# Editing an antibody Fv against a penicillin-binding C-terminal domain-containing protein

The target is a penicillin-binding C-terminal domain-containing protein from unclassified Elusimicrobiota.

Target sequence: MARNKMKSTTTFEEREIPCHRLASVSIEYPRNGETITHPSYTVQISAIPEAIGVEISIDGGEWLACRESLGLWWYDWERYEPGEHRLLVRISKDGGIVETSTPRRFTVILPS

Starting Fv, numbered sequentially along each chain: VH: EVQLVESGGGLVKPGGSLKLSCAASGFTGSSYISSWVRQTPEKRLEWVAMINTRSDYTYYPDSVKGRFTISRDNAKNTLYLQMSSLRSEDTAMYYCARLSNDFYLDYWGQGTLVTVSS VL: DIQMTQSPASQSASLGESVTITCLASQTISEELAWYQQKPGKSPQLLIYAADNLADGVPSRFSGSGSGTKFSFKISSLQAEDFVSYYCQQYLLKPYTFGGGTKLEIK

Computed backbone of the complex, before any changes:
């Protein structure tokens, strides 16, 4: 069941290009509310240039390292169960963990 | 009409073992993440075990890791908690509880009491 | 682990009054906070999820608010059956942890 939380007026603002200066780390894909139908998916994360590490937590689990490539951060995710999922990402810089993202929510529907 | 009924609690000596059961009705247990939550005599609530829908991932906090095992029998729509190496601080009311699709606990059983004492 | 600091531990109030209970998280939990009610001799029951959404069948005198690290739970126009215990719980990061509870007592 989806949460009955009041959302911001996102239809106009979501079409605007996100400003990375407002968040130190952001999940670019999957998009919030996306439906994934393949058995594996590569999560795409952007972070400020000062980040020396990015970690991901899947469904509130342990923090796992992401790989850096092409100016972005990536996590190759497979063997996930169908249903609702949440992702969190956090960055580190010299001096430790700096910022944790808001949850990214999406749904997995797998062929049986 | 969702119902969760725990059983198997009782008095056990330190170092002993006990297996709790939770019979589910009104829903298919394997369609939801299931968990055990305990409430100590001081009324503190502690989440102590979780099993995902496929039964291929379990999670335990450090307080019980290595001593408690959650499992499920889908044919019987029943959740289990095997407890071993029990300590006096494990004395509590044990509830089975269902996680909603958004991970909060939407249904709880009535509980079964476990008392660990000499 | 995320620590949930719930206050007050107990609160006295009269019928018809309003009370507010707070929970502070040791780190941001976004809006992933639930409130539970526990009557004596019974199991906890869900009242509020996602900080401010009432569960089905919960009277409108109950409300929640907050995000990030600070959350509030309010009961307006207290009824006799409301003088029981309340718990917050974060469900963002495992282990999902509870506040220490608030026992609401009638004056």
């Amino acid at each position: 069941m989806a949460r009955n939380k009041m959302k911001s007026t996102t239809t106009f603002e979501e079409r605007e290009i996100p400003c990375h200066r407002l968040a130190s780390v952001s999940i670019e894909y999957p998009r919030n509310g996306e439906t994934i139908t393949h058995p594996s998916y590569t999560v795409q994360i952007s972070a400020i240039p000062e980040a020396i590490g990015v970690e991901i937590s899947i469904d509130g689990g342990e923090w796992l390292a992401c790989r850096e490539s092409l100016g972005l951060w990536w996590y190759d995710w497979e063997r996930y169960e169908p249903g609702e999922h949440r992702l969190l990402v956090r960055i580190s810089k010299d001096g430790g963990i700096v910022e944790t993202s808001t949850p990214r929510r999406f749904t997995v529907i797998l062929p049986s | 009409e969702v119902q969760l009924v725990e059983s198997g609690g009782g008095l056990v000596k330190p170092g002993g073992s006990l297996k709790l059961s939770c019979a589910a009705s009104g829903f298919t247990g394997s369609s939801y993440i299931s968990s055990w939550v305990r409430q100590t005599p001081e009324k503190r609530l502690e989440w102590v075990a979780m099993i995902n829908t496929r039964s291929d991932y379990t999670y335990y906090p450090d307080s019980v890791k290595g001593r408690f095992t959650i499992s499920r029998d889908n044919a019987k729509n029943t959740l289990y908690l095997q407890m071993s190496s029990l300590r006096s601080e494990d004395t509590a009311m044990y509830y089975c509880a269902r996680l909603s699709n958004d991970f909060y606990l939407d249904y709880w059983g009535q509980g079964t009491l476990v008392t660990v004492s000499s | 682990d995320i620590q949930m600091t719930q206050s007050p531990a107990s609160q006295s109030a009269s019928l018809g009054e309003s009370v507010t209970i707070t929970c502070l998280a040791s780190q941001t939990i976004s809006e992933e906070l639930a409130w539970y009610q526990q009557k004596p001799g019974k199991s906890p029951q869900l009242l509020i999820y996602a900080a401010d959404n009432l569960a089905d069948g919960v009277p409108s005198r109950f409300s929640g608010s907050g995000s990030g690290t600070k959350f509030s739970f309010k009961i307006s126009s207290l009824q006799a059956e409301d003088f029981v215990s309340y718990y917050c719980q974060q469900y963002l990061l495992k282990p999902y942890t509870f506040g220490g509870g608030t026992k609401l007592e009638i004056k």

All structures and binding effects here come from computation, not measurement.

## Design 1: light L93G + Y96D

In the starting Fv, the first parent, light Leu93 rests against target Gly60, Trp63 and Leu88, and light Tyr96 hydrogen-bonds to target Arg86. It is this pair of CDR-L3 edits whose consequences come first: predicted binding worsens greatly.

The complex cannot be modelled reliably. Glycine probably gives up useful nonpolar surface, and aspartate may be too short to replace tyrosine, but their effects cannot be separated.

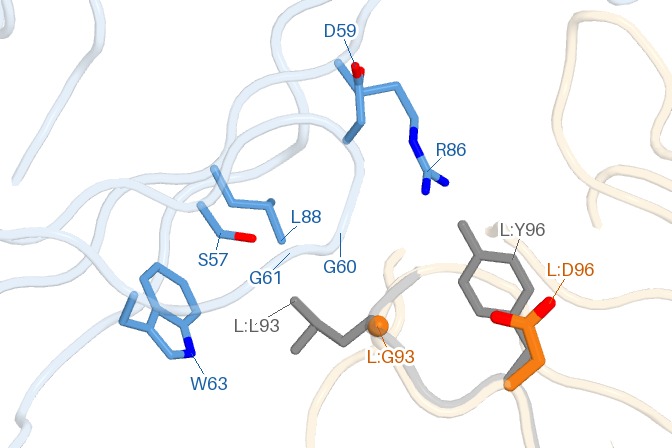
Light L93G + Y96D overlaid on the parent's pose near target Trp63, Arg86 and Leu88, with old side chains gray, new ones orange and target residues blue. Dashes in these pictures mark polar contacts in a single prediction; only those that persist from model to model count as bonds in the text.

## Design 2: light K94S

Light Lys94 lies against target Gly60, and their backbones share a hydrogen bond. Here the serine edit sharply lowers predicted binding.

No dependable pose emerges. Serine could make the same backbone bond, so that contact does not explain the loss. The lysine side chain itself appears to matter.

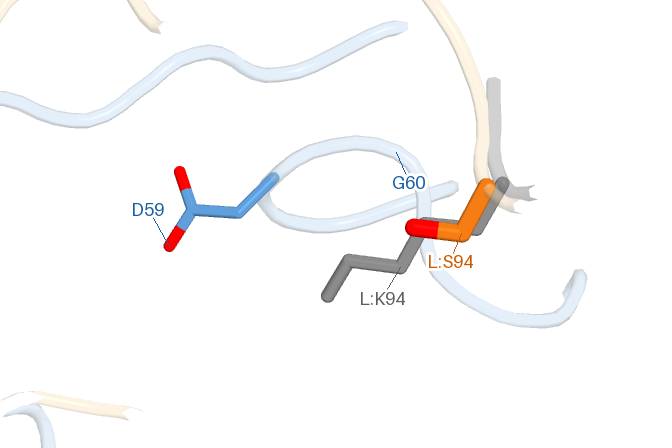
Light K94S overlaid on the parent's pose beside target Asp59 and Gly60.

## Design 3: heavy T53A + light Y91D + light L93Y

Heavy Thr53 hydrogen-bonds to target Glu81, the backbone of light Tyr91 bonds to target Arg86, and light Leu93 touches target Gly60, Trp63 and Leu88. The predicted effect of these edits is strongly unfavorable for binding.

The Fv has no reliable placement. A lost hydroxyl at heavy 53, a new charge at light 91 or crowding at light 93 could each contribute.

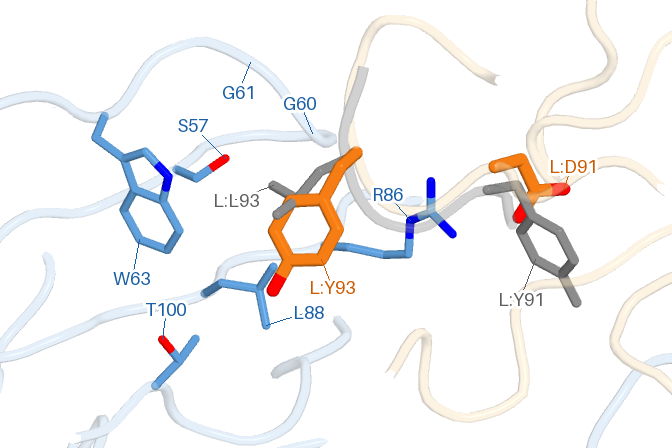
Light L93Y and Y91D near target Gly60, Trp63, Arg86 and Leu88.

## Design 4: heavy D102L + light L92Y + light K94R

Heavy Asp102 forms a salt bridge with target Arg105. Light Leu92 touches target Leu88 and bonds through its backbone to target Arg86, while light Lys94 meets target Gly60. With all three replaced, the consequence is much worse predicted binding.

The pose is uncertain. Leucine cannot form a salt bridge, and the larger light-chain residues may fit poorly, even though arginine preserves the charge.

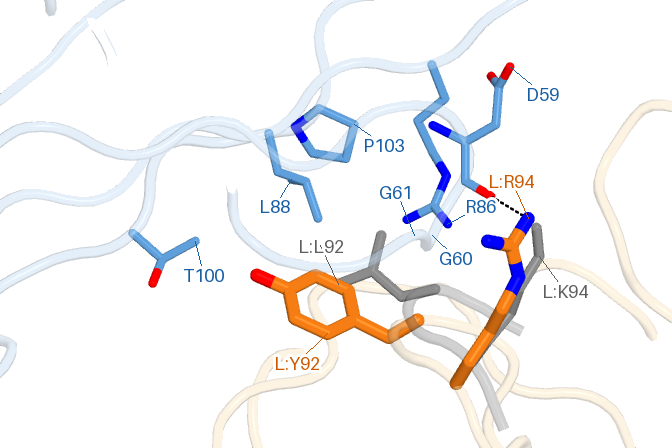
Light L92Y and K94R near target Gly60, Arg86 and Leu88.

## Design 5: heavy T53K + light S30Y + light N53K

Heavy Thr53 bonds to target Glu81, light Ser30 touches target Pro103, and light Asn53 has no lasting target contact. Here the edits raise predicted binding, and this design becomes the parent.

Light Tyr30 lies along target Thr102 and Pro103 and hydrogen-bonds to the backbone of target Thr100 and Ser101. Heavy Lys53 contacts target Glu81 and bonds to the backbone of target Pro82, and heavy Arg54 gains a backbone bond to target Glu81. Light Lys53 stays clear of the target. Tyrosine plausibly suits the target loop by offering both a flat ring and a hydroxyl, though this design cannot apportion credit.

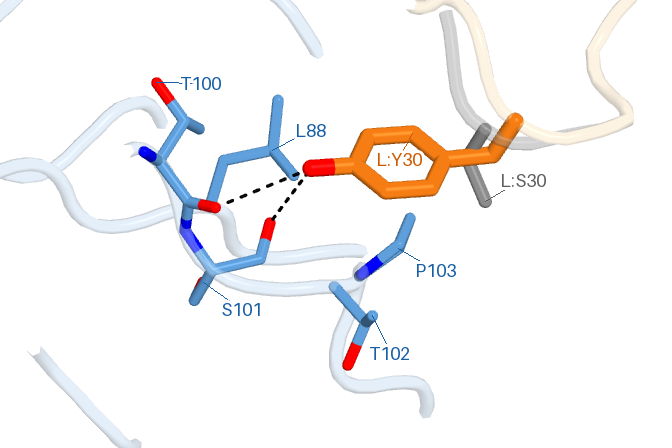
Light S30Y beside target Thr100, Ser101, Thr102 and Pro103.

## Design 6: heavy K53T + N101S + F103L

Heavy Lys53 engages target Glu81 and Pro82. In CDR-H3, Asn101 touches target Glu84, and Phe103 rests against target Asp59 and Arg86. The computed effect on binding is highly unfavorable.

No trustworthy pose is found. All three side chains shrink, which may remove too much contact at once, but none can be blamed individually.

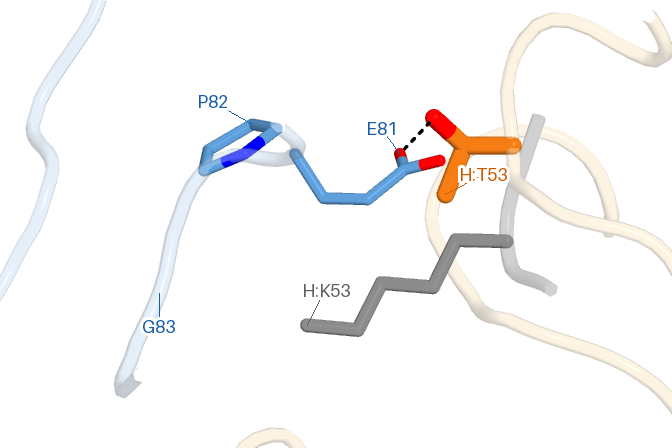
Heavy K53T near target Glu81, Pro82 and Gly83.

## Design 7: light Y30L + K94D

Light Tyr30 covers the target loop from Thr100 to Pro103, and light Lys94 holds target Gly60. For this pair, the consequence is a steep fall in predicted binding.

The arrangement of the complex is unresolved. Leucine lacks tyrosine's hydroxyl, and aspartate puts negative charge near target Asp59. Either could be costly.

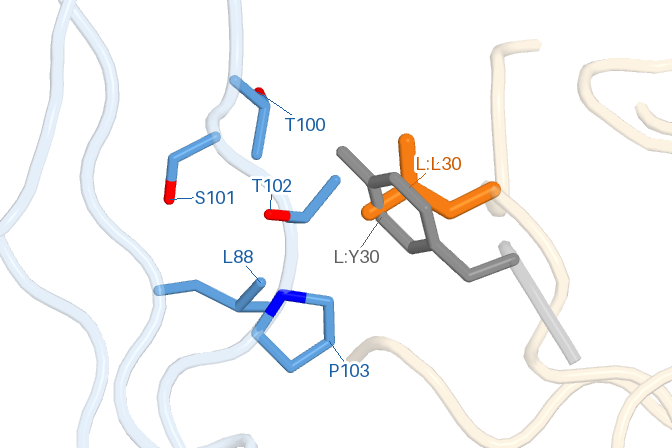
Light Y30L beside target Thr100, Ser101, Thr102 and Pro103.

## Design 8: heavy K53E + heavy R54D + light Y91W

Heavy Lys53 and Arg54 both contact target Glu81 and bond to the target backbone around it. The backbone of light Tyr91 bonds to target Arg86. Here the edits lower predicted binding severely.

No credible pose results. Two acidic side chains would probably repel target Glu81, and tryptophan may also be too bulky for its place.

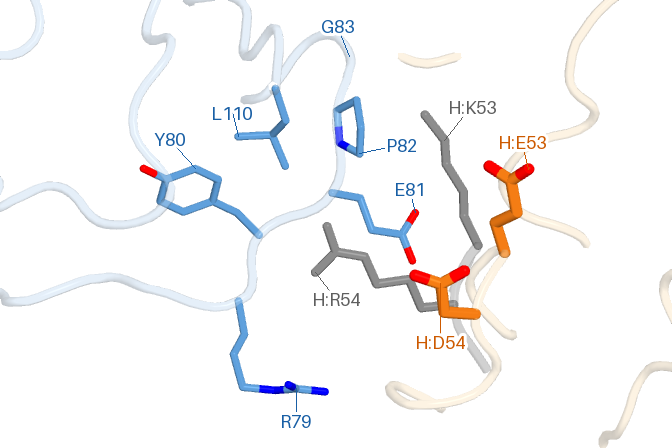
Heavy R54D and K53E near target Arg79, Tyr80, Glu81 and Pro82.

## Design 9: heavy D102N + light Y30R

Heavy Asp102 pairs with target Arg105 but also sits near the like-charged target Glu84. Light Tyr30 lines the target's Thr100 to Pro103 loop. The predicted effect is very unfavorable for binding.

The pose is again unreliable. Asparagine gives up the salt bridge, while arginine replaces a ring with a flexible cation. Both make the Fv more positive, which may suit a surface bearing target Arg105 poorly.

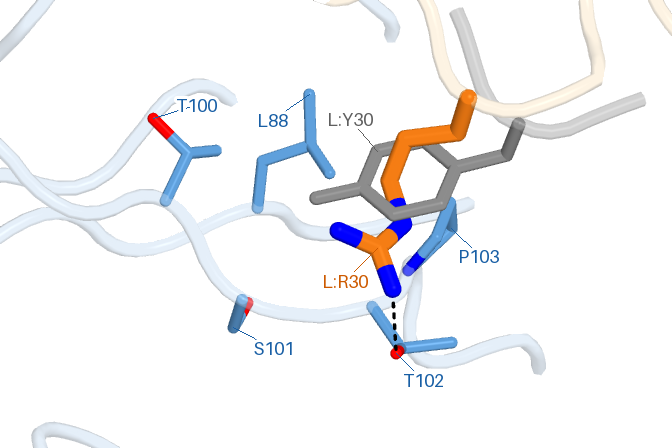
Light Y30R beside target Thr100, Ser101, Thr102 and Pro103.

## Design 10: heavy K53I + light Y30D

The side chains of heavy Lys53 and light Tyr30 both bond to target backbone, the former at Pro82 and the latter at Thr100 and Ser101. When both are exchanged, predicted binding worsens.

Heavy Ile53 keeps the contacts with target Glu81 but loses the bond to target Pro82. Light Asp30 touches only target Pro103. Light Lys94 gains a bond to the backbone of target Asp59, apparently too little to compensate.

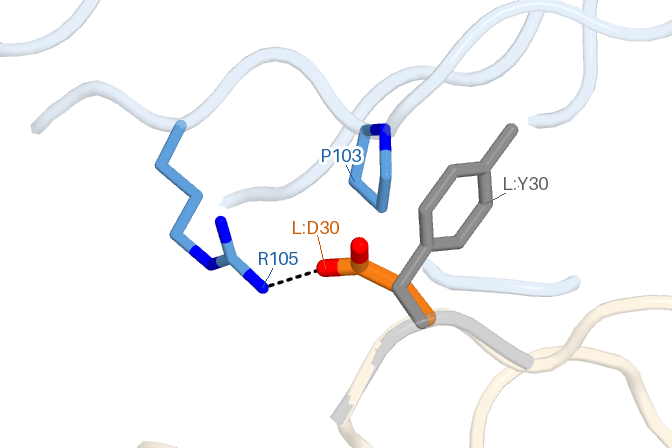
Light Y30D near target Pro103 and Arg105, with the parent overlaid on the new pose.

## Design 11: light Y91F

Light Tyr91 bonds to target Arg86 through its backbone, and this edit removes only the side-chain hydroxyl. Here the edit raises predicted binding, and the design becomes the parent.

Light Phe91 keeps the backbone bond, and heavy Phe103 gains contact with target His85. The hydroxyl had no target partner, so removing it may let the neighboring loops settle better while preserving the ring's shape.

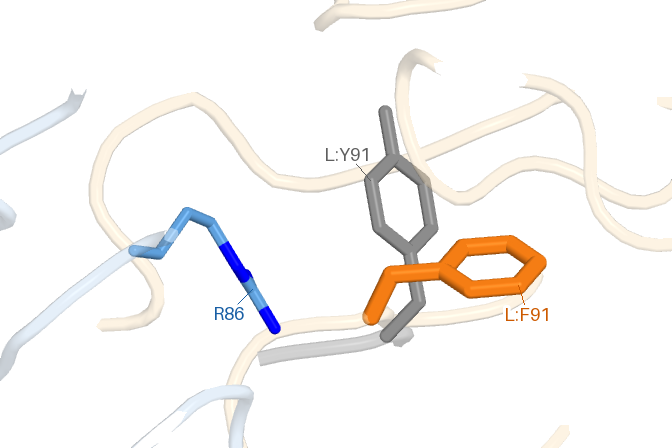
Light Y91F beside target Arg86.

## Design 12: heavy N52R + heavy Y104N + light L92A

Heavy Asn52 hydrogen-bonds to target Glu81, heavy Tyr104 grazes target Arg105, and light Leu92 leans on target Leu88. The modelled effect is strongly unfavorable for binding.

The complex has no dependable pose. Alanine probably sacrifices the leucine-to-leucine packing, while the heavy-chain edits could disturb the shapes of their loops.

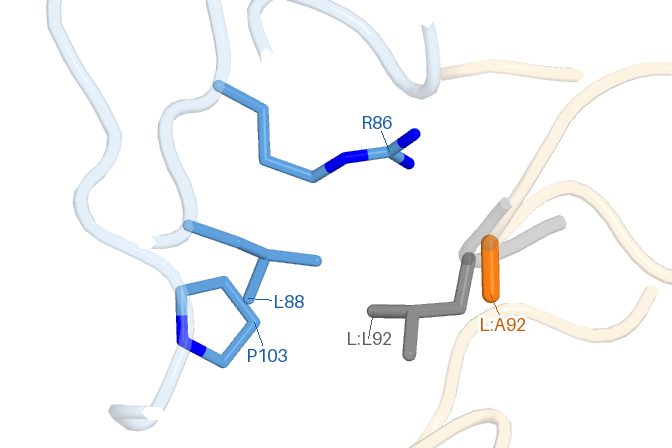
Light L92A near target Arg86, Leu88 and Pro103.

## Design 13: light Y30I

Light Tyr30 lies along target Ser101, Thr102 and Pro103 and bonds to the backbone of target Thr100 and Ser101. It is this single edit whose consequence is now computed: binding worsens greatly.

Light Ile30 still touches target Thr102 and Pro103, but the hydrogen bonds and the contact with target Ser101 vanish. Nonpolar bulk alone seems insufficient. Tyrosine's combination of ring and hydroxyl is also missing from the earlier leucine, arginine and aspartate designs.

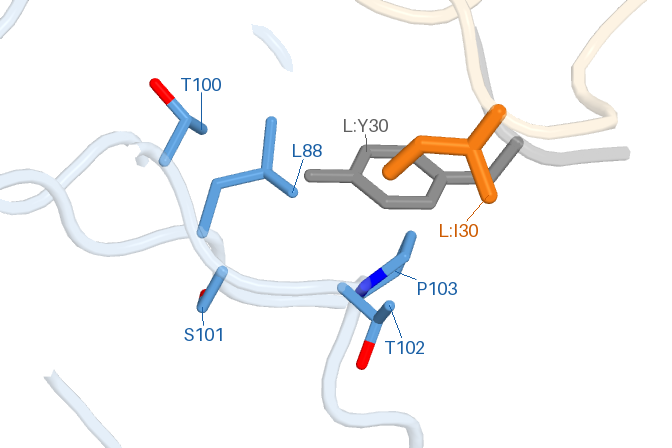
Light Y30I beside target Thr100, Ser101, Thr102 and Pro103.

## Design 14: heavy I33Q + F103L

Heavy Ile33, in CDR-H1, makes no persistent target contact. Heavy Phe103 rests against target Asp59, Glu84 and His85. Here the edits raise predicted binding, and both pass into the new parent.

Heavy Gln33 hydrogen-bonds to the backbone of target Asp59, and heavy Leu103 fits against target Asp59 and Arg86. Heavy Tyr57 now meets target Gly61 and Glu62. In exchange, heavy Asn52 loses its contacts with target Glu81, heavy Lys53 loses its backbone bond there, and heavy Asp102 approaches the like-charged target Glu84.

The heavy chain's grip seems to shift toward the target's Asp59 loop. F103L also appeared in design 6, so its value may depend on the accompanying edits.

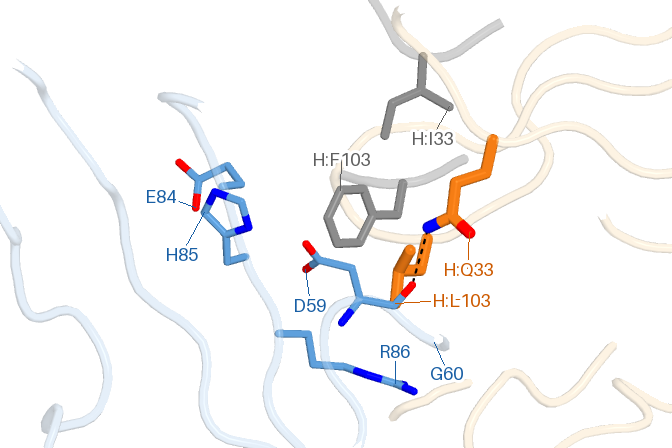
Heavy F103L and I33Q near target Asp59, Glu84, His85 and Arg86.

## Design 15: heavy D102T + light Y96L

Heavy Asp102 now bonds through its backbone to target Arg105 and remains near target Glu84. Light Tyr96 only brushes target Gly60 and Arg86. The predicted effect is unfavorable for binding.

Heavy Thr102 touches target Arg86 and Arg105 without the hydrogen bond, and light Leu96 loses touch with the target. Heavy Leu103 moves from target Asp59 and Arg86 to Gly60, while heavy Asn101 gains contacts with target Asp59 and Glu84. This rearrangement may cost more than relieving the charge repulsion gains.

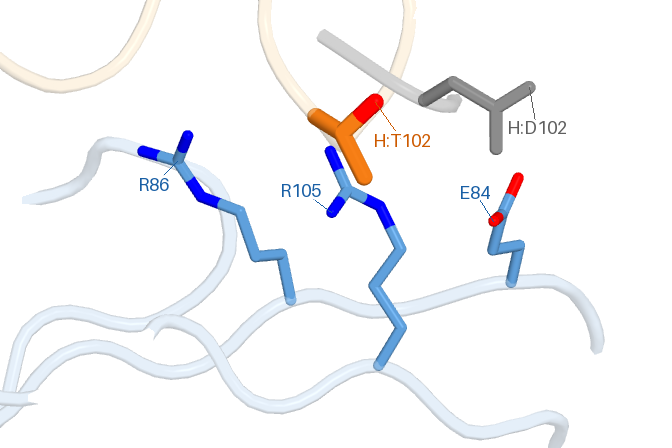
Heavy D102T near target Glu84, Arg86 and Arg105.

## Design 16: heavy Q33N

Heavy Gln33 bonds to the backbone of target Asp59, and asparagine offers the same amide on a shorter arm. The consequence is that predicted binding worsens.

Heavy Asn33 still makes the bond, so the contacts alone do not explain the decline. Glutamine's extra length may allow a more relaxed geometry.

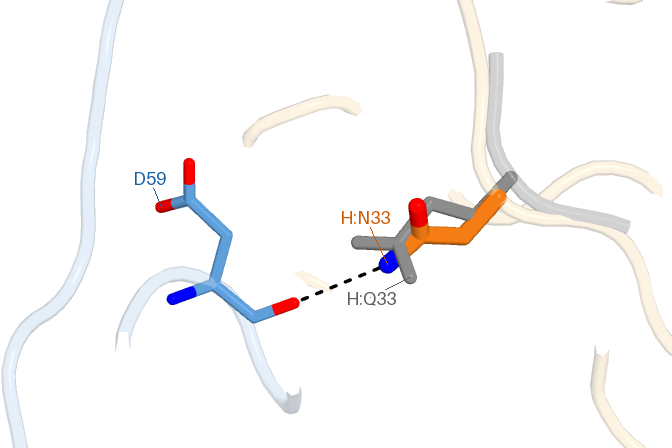
Heavy Q33N beside target Asp59.

## Design 17: heavy N101S

Heavy Asn101 makes only glancing contact with target Glu84. Here the edit keeps predicted binding about steady, and the parent is retained.

Heavy Ser101 grazes the same residue, suggesting that either small polar side chain serves at this position.

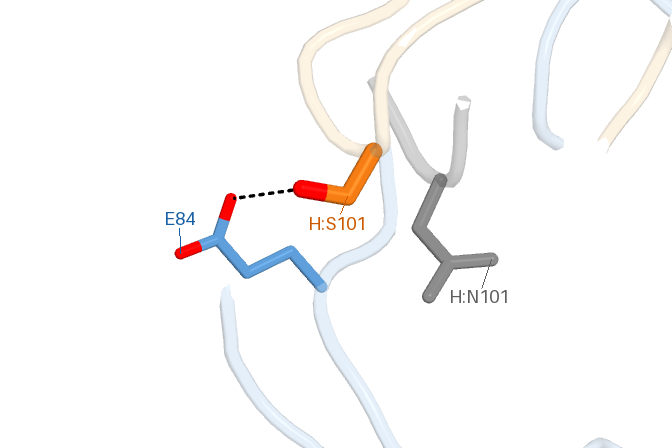
Heavy N101S beside target Glu84.

## Design 18: heavy L103F + light Y30S + light K94T

Heavy Leu103 touches target Asp59 and Arg86. Light Tyr30 lines the target's Thr100 to Pro103 loop, and light Lys94 bonds to the backbone of target Gly60 and Gly61. The predicted effect is strongly unfavorable for binding.

Heavy Phe103 keeps leucine's contacts and adds target His85. Light Ser30 only skims target Thr102 and Pro103, and light Thr94 scarcely reaches target Gly60. The lost light-chain hydrogen bonds are the likelier cause, consistent with the single edits at those positions.

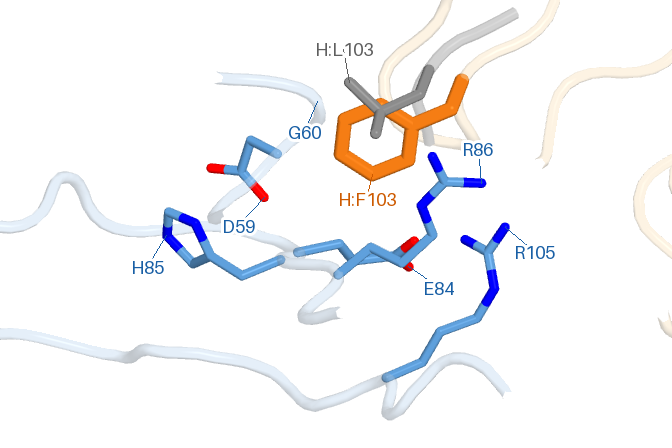
Heavy L103F near target Asp59, His85, Arg86 and Arg105.

## The resulting Fv

Design 14 is the best overall, with a confidently modelled interface and far better predicted binding than the start. It carries heavy I33Q + T53K + F103L and light S30Y + N53K + Y91F.

Final sequence: VH: EVQLVESGGGLVKPGGSLKLSCAASGFTGSSYQSSWVRQTPEKRLEWVAMINKRSDYTYYPDSVKGRFTISRDNAKNTLYLQMSSLRSEDTAMYYCARLSNDLYLDYWGQGTLVTVSS VL: DIQMTQSPASQSASLGESVTITCLASQTIYEELAWYQQKPGKSPQLLIYAADKLADGVPSRFSGSGSGTKFSFKISSLQAEDFVSYYCQQFLLKPYTFGGGTKLEIK

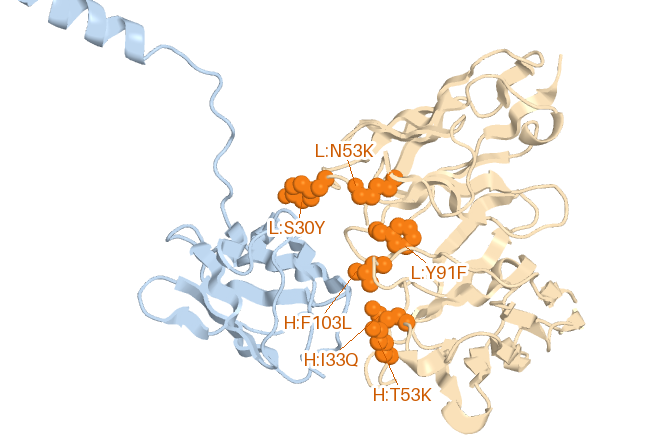
The final complex, with the target pale blue, the Fv pale orange and side chains that differ from the start as orange spheres.

## What the target wants from a binder

The predictions favor long side chains that hydrogen-bond to the backbone of the target's loops. Light 30 does best as tyrosine, covering target Ser101 to Pro103 and bonding to target Thr100. Light 94 favors lysine, which reaches target Gly60 and Gly61, and heavy 33 favors glutamine, which reaches target Asp59. Single edits support all three preferences.

Between these loops, target Arg86 bonds to the backbone of light 91 and 92, and phenylalanine is favored over tyrosine at light 91. Light Glu32 forms salt bridges with target Arg86 and Arg105, and heavy Asp102 bonds to target Arg105 through its backbone. Packing comes from light Leu92 against target Leu88 and Pro103, heavy Leu103 against target Asp59 and Arg86, and heavy Tyr57 against target Gly61 and Glu62. Apart from light 91, none of these positions was edited alone, so their preferences are less certain.

The predictions argue against shortening heavy Gln33 or light Lys94 and against trading light Tyr30 for purely nonpolar bulk. More tentatively, they disfavor acidic residues at heavy 53 and 54, the removal of heavy Asp102 and simultaneous edits within CDR-L3. Heavy 101, by contrast, accepts asparagine or serine with little predicted difference.